Biochemist: The target is a beta-glucosidase, or possibly one domain of it: MGWSVDPTGLHELIMRYNREAPGLPLYITENGAAYDDKPDADGKVHDPERVAYLHGHLSAVRRAIADGADVRGYYLWSLMDNFEWAYGYDKRFGAVYVDYATQQRTPKSSALWYARAAKSGVLPEPESI

The starting minibinder is: QLDLSDYALGIDFDVKDANGKPQVQLVLVKDGKPVYPAEFSDDYNSLYYYDPKTDKWYLVFER

Computed backbone of the complex, before any changes:
Amino acid sequence: MGWSVDPTGLHELIMRYNREAPGLPLYITENGAAYDDKPDADGKVHDPERVAYLHGHLSAVRRAIADGADVRGYYLWSLMDNFEWAYGYDKRFGAVYVDYATQQRTPKSSALWYARAAKSGVLPEPESI
Amino acid sequence: QLDLSDYALGIDFDVKDANGKPQVQLVLVKDGKPVYPAEFSDDYNSLYYYDPKTDKWYLVFER
């Protein structure tokens, strides 16, 4: 889970499957990374590393589609932080921050970036979010 | 409030608009399967999901 921040490797893997099994529909599942996300003084949660992760990996997916691969979905792991996935590292996977004491949900910068990308069909520069 | 702790936030690329042109659909994904269409509010401060069983949109968060 977040083993490698390596969009070139993802593109290569997709194109290998495309060559070896032409016409096979592909879904990128459980792609994501864990970071030490924390609210700032204003209560916002900035996760620039996850934004960069998403930008790089979705760019690789878009390039693979342009090169002929049948990629039908990209599923970011995860929607929300989950205490059970933080085994010993106090790291968070979610695009949505969860305060474990109150259960309040707060979008991270990555959720806002992801939403703009999905709505516009264009991958915003990570710095613009 | 639905327990969404096991969900992924997905983009479905295999969707077309009314004119047959490609578009993307935001989805909540459980166990590798899209379950609910999802949509952000216009100001991106709220996320909703649609449950076809109730024909209603439900709030995931609001800031």

Where does it sit?

Structural biologist: Its first strand pairs with the target strand carrying Tyr74 to Leu76. Other parts cover the target helix around Tyr114 and Ala118, and the patch formed by Val96, Arg105 and Pro107. All structures and binding outcomes here are computed, not measured.

Biochemist: Binder Asp6 brushes target Trp77, Asn82 and Trp85, and binder Ala8 lies against Tyr75 and Trp77. Does D6P+A8V damage the interface?

Structural biologist: Yes, predicted binding suffers. Pro6 has no stable contact, Val8 keeps only Trp77, and binder Tyr7 loses its backbone hydrogen bond to target Leu79. A rigid proline or a branched valine may distort this stretch. The starting design stays.

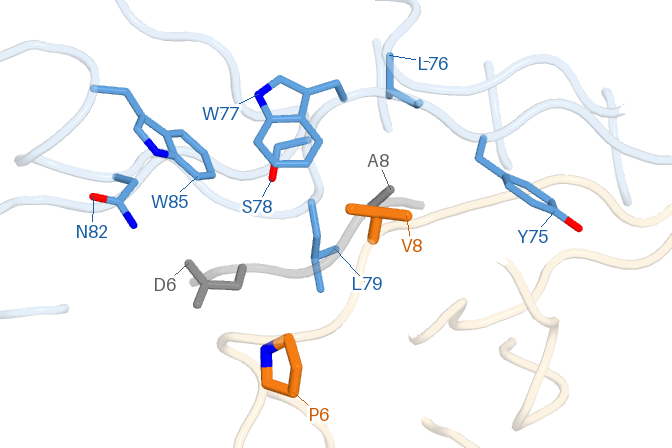
D6P+A8V near target Tyr75, Trp77 and Asn82, with old side chains gray, new ones orange and target residues blue. Each close-up shows one of several predicted models, with close polar atoms joined by dashes; some don't hold up in repeat predictions, and the text doesn't count them.

Biochemist: A8S+F61A changes that alanine again, along with binder Phe61, which rests on target Val96, Arg105 and Pro107. Better, worse or a tie?

Structural biologist: Better, in the prediction, so both substitutions carry forward. Ser8 touches target Tyr75 and hydrogen-bonds to the Leu76 backbone. Ala61 keeps the ring's partners and adds Thr106, while binder Phe40 reaches target Pro107. Less bulk may let the binder settle closer, though either substitution could be responsible.

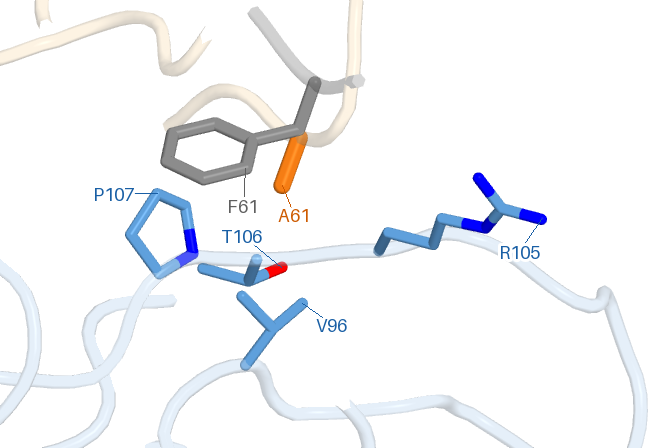
F61A beside target Val96, Arg105, Thr106 and Pro107.

Biochemist: Binder Ser5 grazes target Asn82, and binder Glu39 has no steady partner. What happens to binding with S5R+E39D?

Structural biologist: It likely stays put, and neither is kept. Asp39 forms a salt bridge with target Lys119, while Arg5 only skims Trp77, Met80 and Asn82. An exposed charge pair may add little because water competes for it.

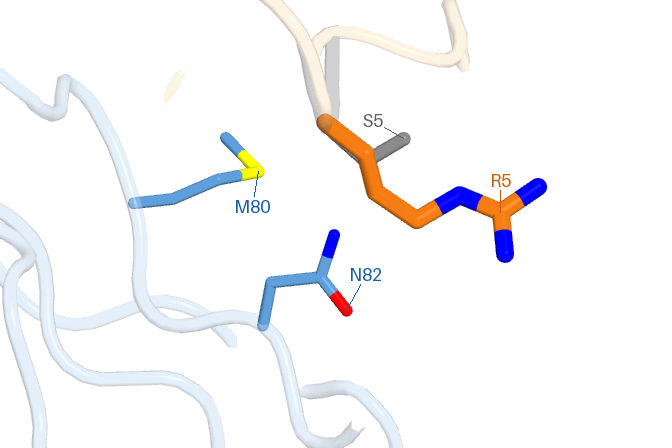
S5R near target Met80 and Asn82.

Biochemist: Binder Ser8 bonds to the target Leu76 backbone, and binder Leu26 sits on Tyr114 and Ala115. Is the design improved by S8T+L26K?

Structural biologist: It appears not; predicted binding falls sharply. Thr8 touches target Leu76 and Trp77 but lacks the hydrogen bond. Lys26 leaves Tyr114 for Ala115 and Ala118. A charge probably suits that nonpolar face poorly, and threonine's branch may crowd the strand as valine's might.

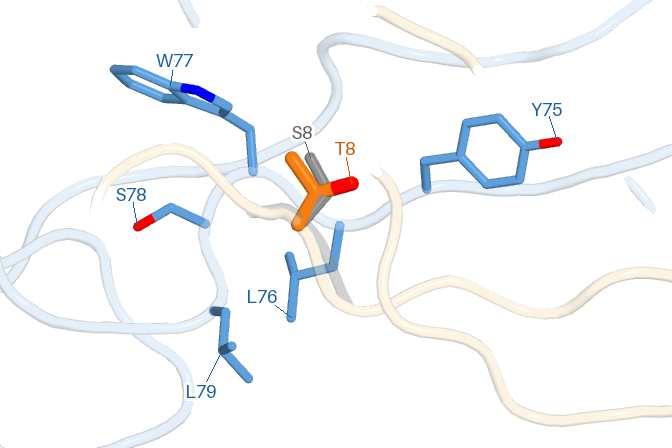
S8T beside target Tyr75, Leu76 and Trp77.

Biochemist: Binder Gly10 lies lightly against target Tyr74, Tyr75 and Tyr114, and binder Val24 touches Ala118. Does G10D+V24L improve recognition?

Structural biologist: No, modelled recognition is far worse. Asp10 bonds to the target Tyr74 backbone and Leu24 adds Ala117, but binder Leu9 and Ile11 both lose backbone hydrogen bonds to target Tyr114. The added bulk may push the strand off the helix.

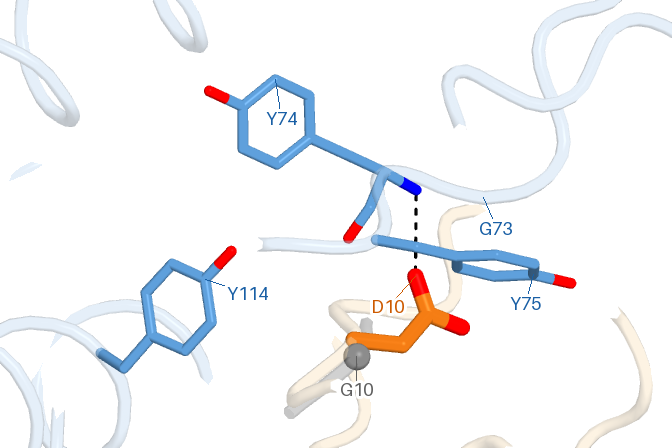
G10D among target Tyr74, Tyr75 and Tyr114.

Biochemist: Binder Asp14 forms a salt bridge with target Arg72. Does D14I+L26V, which also shortens the leucine on Tyr114 and Ala115, harm the interface?

Structural biologist: Yes, binding likely suffers. Ile14 finds no lasting partner, and Val26 only grazes target Ala118. Losing the charge pair, the leucine's reach or both could explain it.

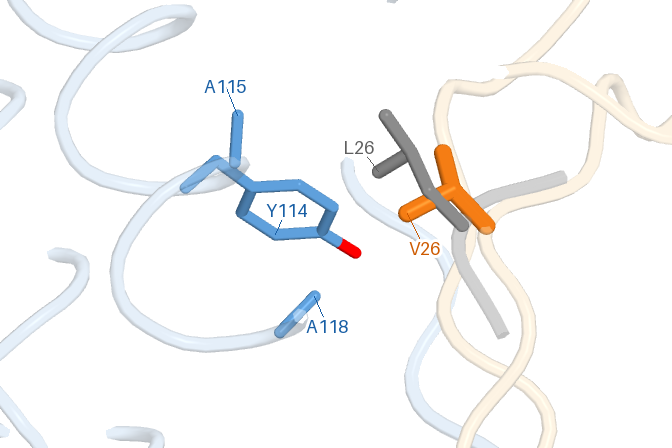
L26V facing target Tyr114, Ala115 and Ala118.

Biochemist: Binder Phe13 covers target Val71 through Tyr74, with a backbone bond to Arg72. How would you tag F13H+E39K, which also reverses the charge of the unpaired Glu39?

Structural biologist: A predicted tie, so the best design so far stands. His13 keeps the backbone bond and adds one to the target Val71 backbone, perhaps offsetting lost packing. Lys39 has no steady contact. Binder Ser8 also loses its hydrogen bond without evident net cost.

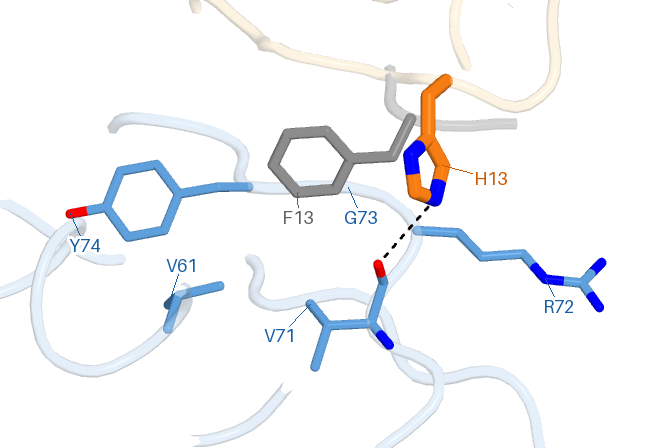
F13H near target Val71, Arg72, Gly73 and Tyr74.

Biochemist: Binder Asn45 just reaches target Pro107, and binder Ala61 sits against Val96 and Arg105 to Pro107. What does N45D+A61F do to binding?

Structural biologist: It likely goes down. Asp45 has no stable contact, the restored Phe61 gives up target Thr106, and binder Phe40 loses Pro107. That undoes contacts gained with alanine and suggests a small residue fits better, although Asp45 may contribute.

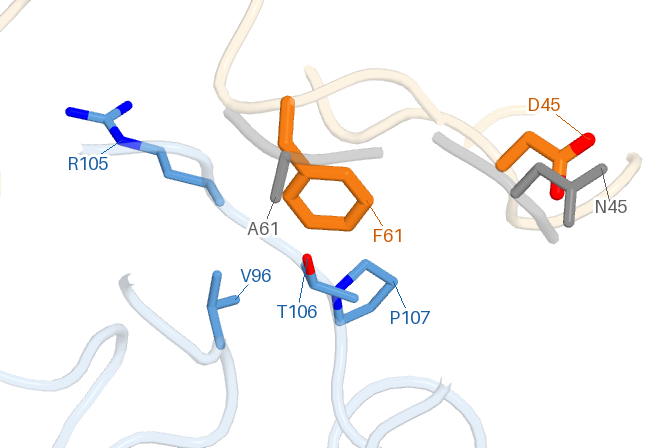
A61F and N45D near target Val96, Arg105, Thr106 and Pro107.

Biochemist: Binder Val29 leans on target Tyr75, and binder Tyr44 on Leu112 and Arg116. Is V29Y+Y44D an improvement?

Structural biologist: Apparently not; computed binding is much weaker. Tyr29 keeps Tyr75 and adds target Thr29, but binder Pro34 loses Tyr75, and Asp44 drops its helix contacts. The new ring may disturb one patch while removing the old ring strips another.

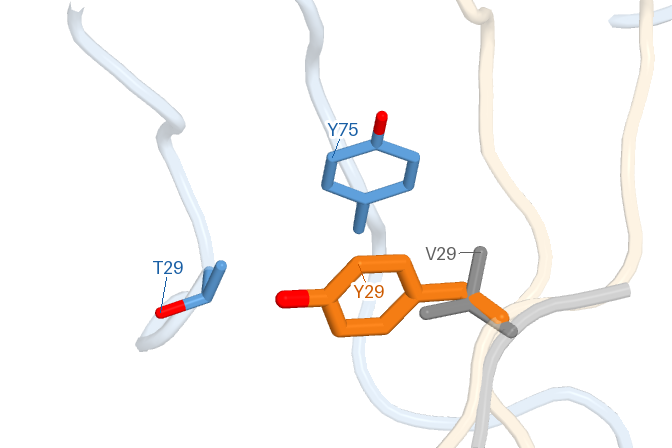
V29Y beside target Thr29 and Tyr75.

Biochemist: Binder Ile11 pairs with the target Tyr74 backbone and packs against Tyr114 and Ala118. Does I11V+Y44F, which also changes the ring on Leu112 and Arg116, improve recognition?

Structural biologist: No, predicted recognition is about the same, and the mutant is set aside. Val11 keeps the backbone bonds and trades packing on target Ala118 for Tyr74. Phe44 holds the same partners, so the hydroxyl seems dispensable.

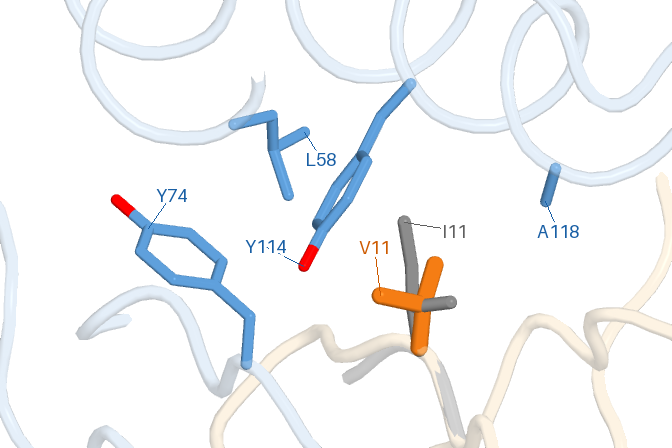
I11V among target Leu58, Tyr74, Tyr114 and Ala118.

Biochemist: Binder Phe40 spans target Pro107, Ala111, Leu112 and Ala115, and Ala61 adjoins Val96 and Arg105 to Pro107. Does F40M+A61H damage the interface?

Structural biologist: Yes, binding is expected to weaken. Met40 shifts toward target Arg116 and Lys119, leaving Pro107 and Ala111. His61 loses Val96 and Thr106, and binder Glu62 loses its backbone bond to target Arg105. A ring at 61 may again keep the chains apart, or methionine may fill the phenylalanine's place poorly.

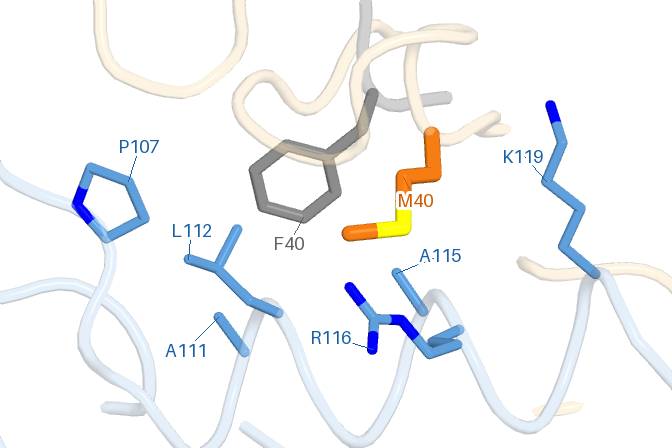
F40M near target Pro107, Leu112, Ala115 and Lys119.

Biochemist: Binder Leu9 pairs with the target Leu76 backbone and packs against Leu79 and Tyr114. Binder Arg63 lies near target Lys44, another positive charge. Is L9V+R63L better, worse or tied?

Structural biologist: Worse, as modelled. Leu63 removes the charge and touches target Pro107. Val9 keeps its partners, but binder Ser8 loses its hold on target Tyr75 and Leu76. The branched valine may unsettle the strand, though its effect is not isolated.

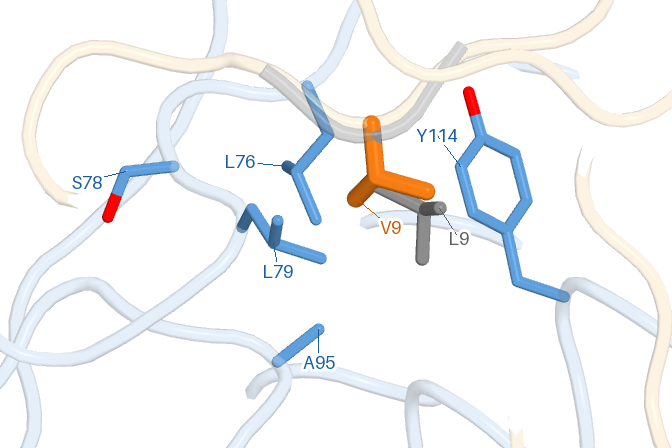
L9V beside target Leu76, Leu79 and Tyr114.

Biochemist: D6N+L9A changes the same leucine, plus binder Asp6, which brushes target Trp77. What happens to binding?

Structural biologist: It likely declines. Asn6 stays peripheral, and Ala9 keeps the backbone bonds and still touches target Leu79 and Tyr114, while binder Ser8 loses its hydrogen bond. The contacts explain little, but alanine presumably buries less nonpolar surface than leucine.

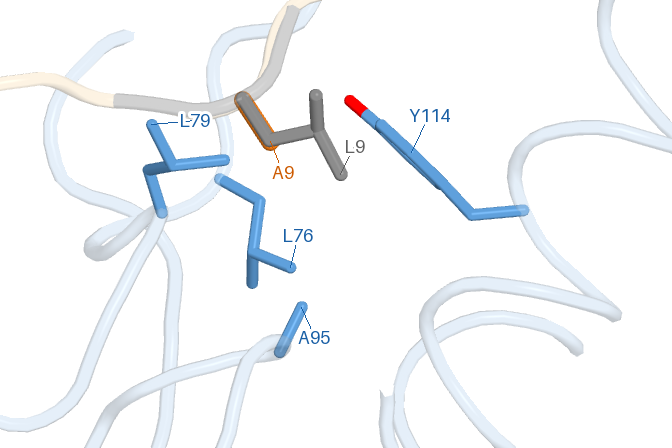
L9A near target Leu76, Leu79, Ala95 and Tyr114.

Biochemist: Back to binder Val29, on target Tyr75, and Ala61, on Val96 and Arg105 to Pro107. Is the binder improved by V29N+A61V?

Structural biologist: It seems not; the predicted loss is large. Both new residues keep the old partners, so their contacts do not explain it. Binder Pro34 does lose target Tyr75. Asparagine may support that packing poorly, and even valine may be too bulky at 61.

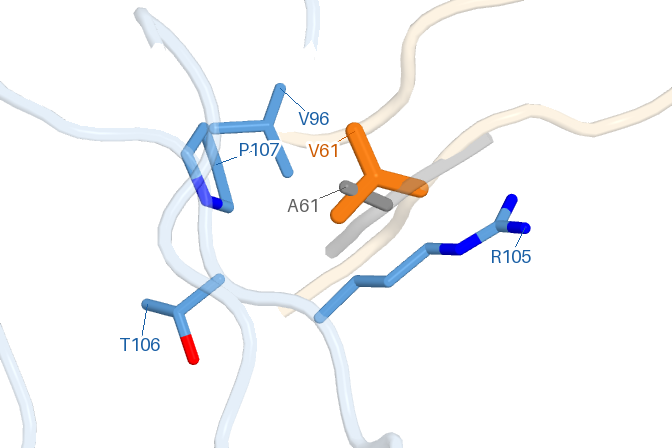
A61V against target Val96, Arg105, Thr106 and Pro107.

Biochemist: Binder Leu9 lies between target Leu79 and Tyr114, and binder Asp12 hardly meets Arg72. Does L9Q+D12Y improve recognition?

Structural biologist: No, predicted recognition worsens greatly. Gln9 keeps the backbone bonds but loses target Leu79, and Tyr12 only skims Tyr27, Arg72 and Tyr75. A polar amide probably suits this greasy pocket poorly. Every mutant replacing Leu9 has fared worse, though each carries a second substitution.

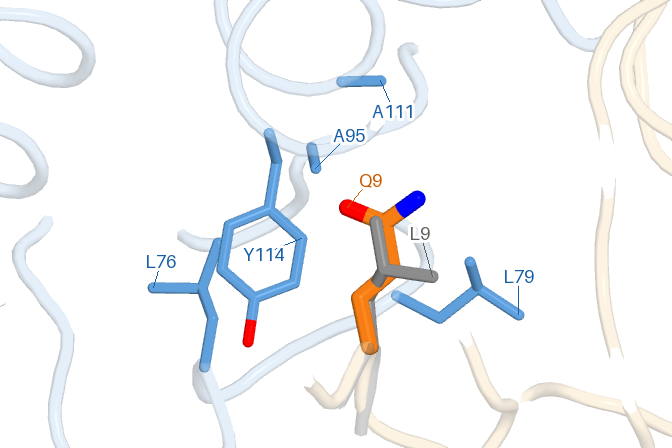
L9Q among target Leu76, Leu79, Ala111 and Tyr114.

Biochemist: Binder Val24 touches target Ala118, and binder Arg63 sits close to target Lys44. Does V24P+R63Q hurt the interface?

Structural biologist: No, it likely benefits binding, and this becomes the best design so far. Pro24 keeps Ala118 and may stiffen its loop, while neutral Gln63 packs against Lys44. Relief of repulsion is plausible, but the leucine mutant also removed that charge and fared worse, so the credit remains uncertain.

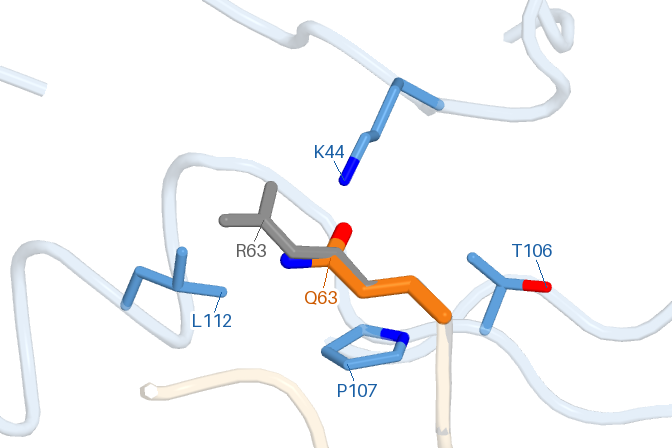
R63Q near target Lys44, Thr106 and Pro107.

Biochemist: With binder Val29 on target Tyr75 and Gln63 now on Lys44, how would you tag V29A+Q63R?

Structural biologist: Worse, by prediction. Arg63 brings positive charge back beside Lys44, and binder Gln1 and Leu2 lose target Arg105. Ala29 still touches Tyr75, but binder Pro34 loses it, as in every mutant replacing Val29. Repulsion and poorer packing may both contribute.

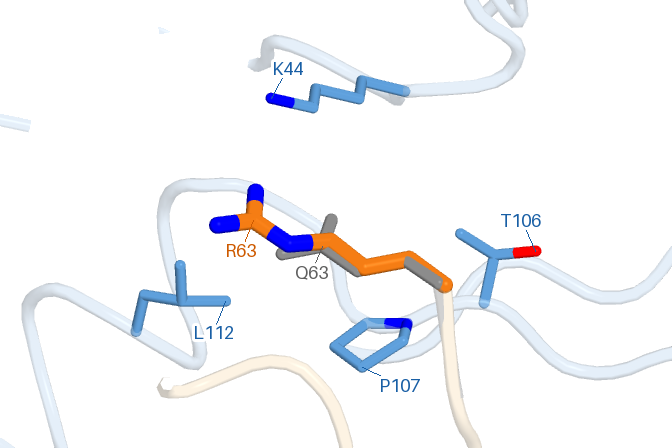
Q63R near target Lys44, Thr106 and Pro107.

Biochemist: Which design is best overall?

Structural biologist: The one carrying A8S+V24P+F61A+R63Q. It is predicted to bind far better than the start, with a confidently modelled interface: QLDLSDYSLGIDFDVKDANGKPQPQLVLVKDGKPVYPAEFSDDYNSLYYYDPKTDKWYLVAEQ

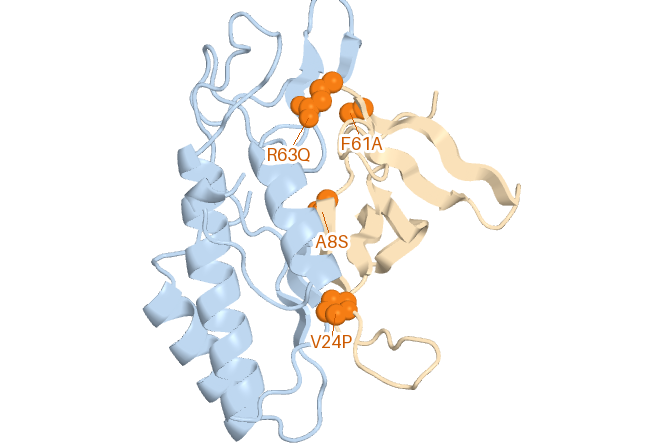
The final complex, with the target pale blue, the binder pale orange and side chains that differ from the start as orange spheres.

Biochemist: So what does this target want from a binder?

Structural biologist: The predictions favor backbone pairing from binder residues 7, 9, 11 and 13 to target Leu79, Leu76, Tyr74 and Arg72, backed by nonpolar packing. That means binder Leu9 against target Leu79 and Tyr114, Leu26 and Phe40 on the helix, and Val29 with Pro34 on Tyr75. Binder position 11 accepts isoleucine or valine, 13 phenylalanine or histidine, and 44 tyrosine or phenylalanine.

They also favor small residues at binder positions 8, 10 and 61, proline at 24, aspartate at 14 near target Arg72, and glutamine at 63. Since substitutions come in pairs, each preference is an inference. The designs predicted to bind best avoid branching at 8, bulk at 61, charge or polarity at 9, 26 and 29, and a positive charge beside target Lys44.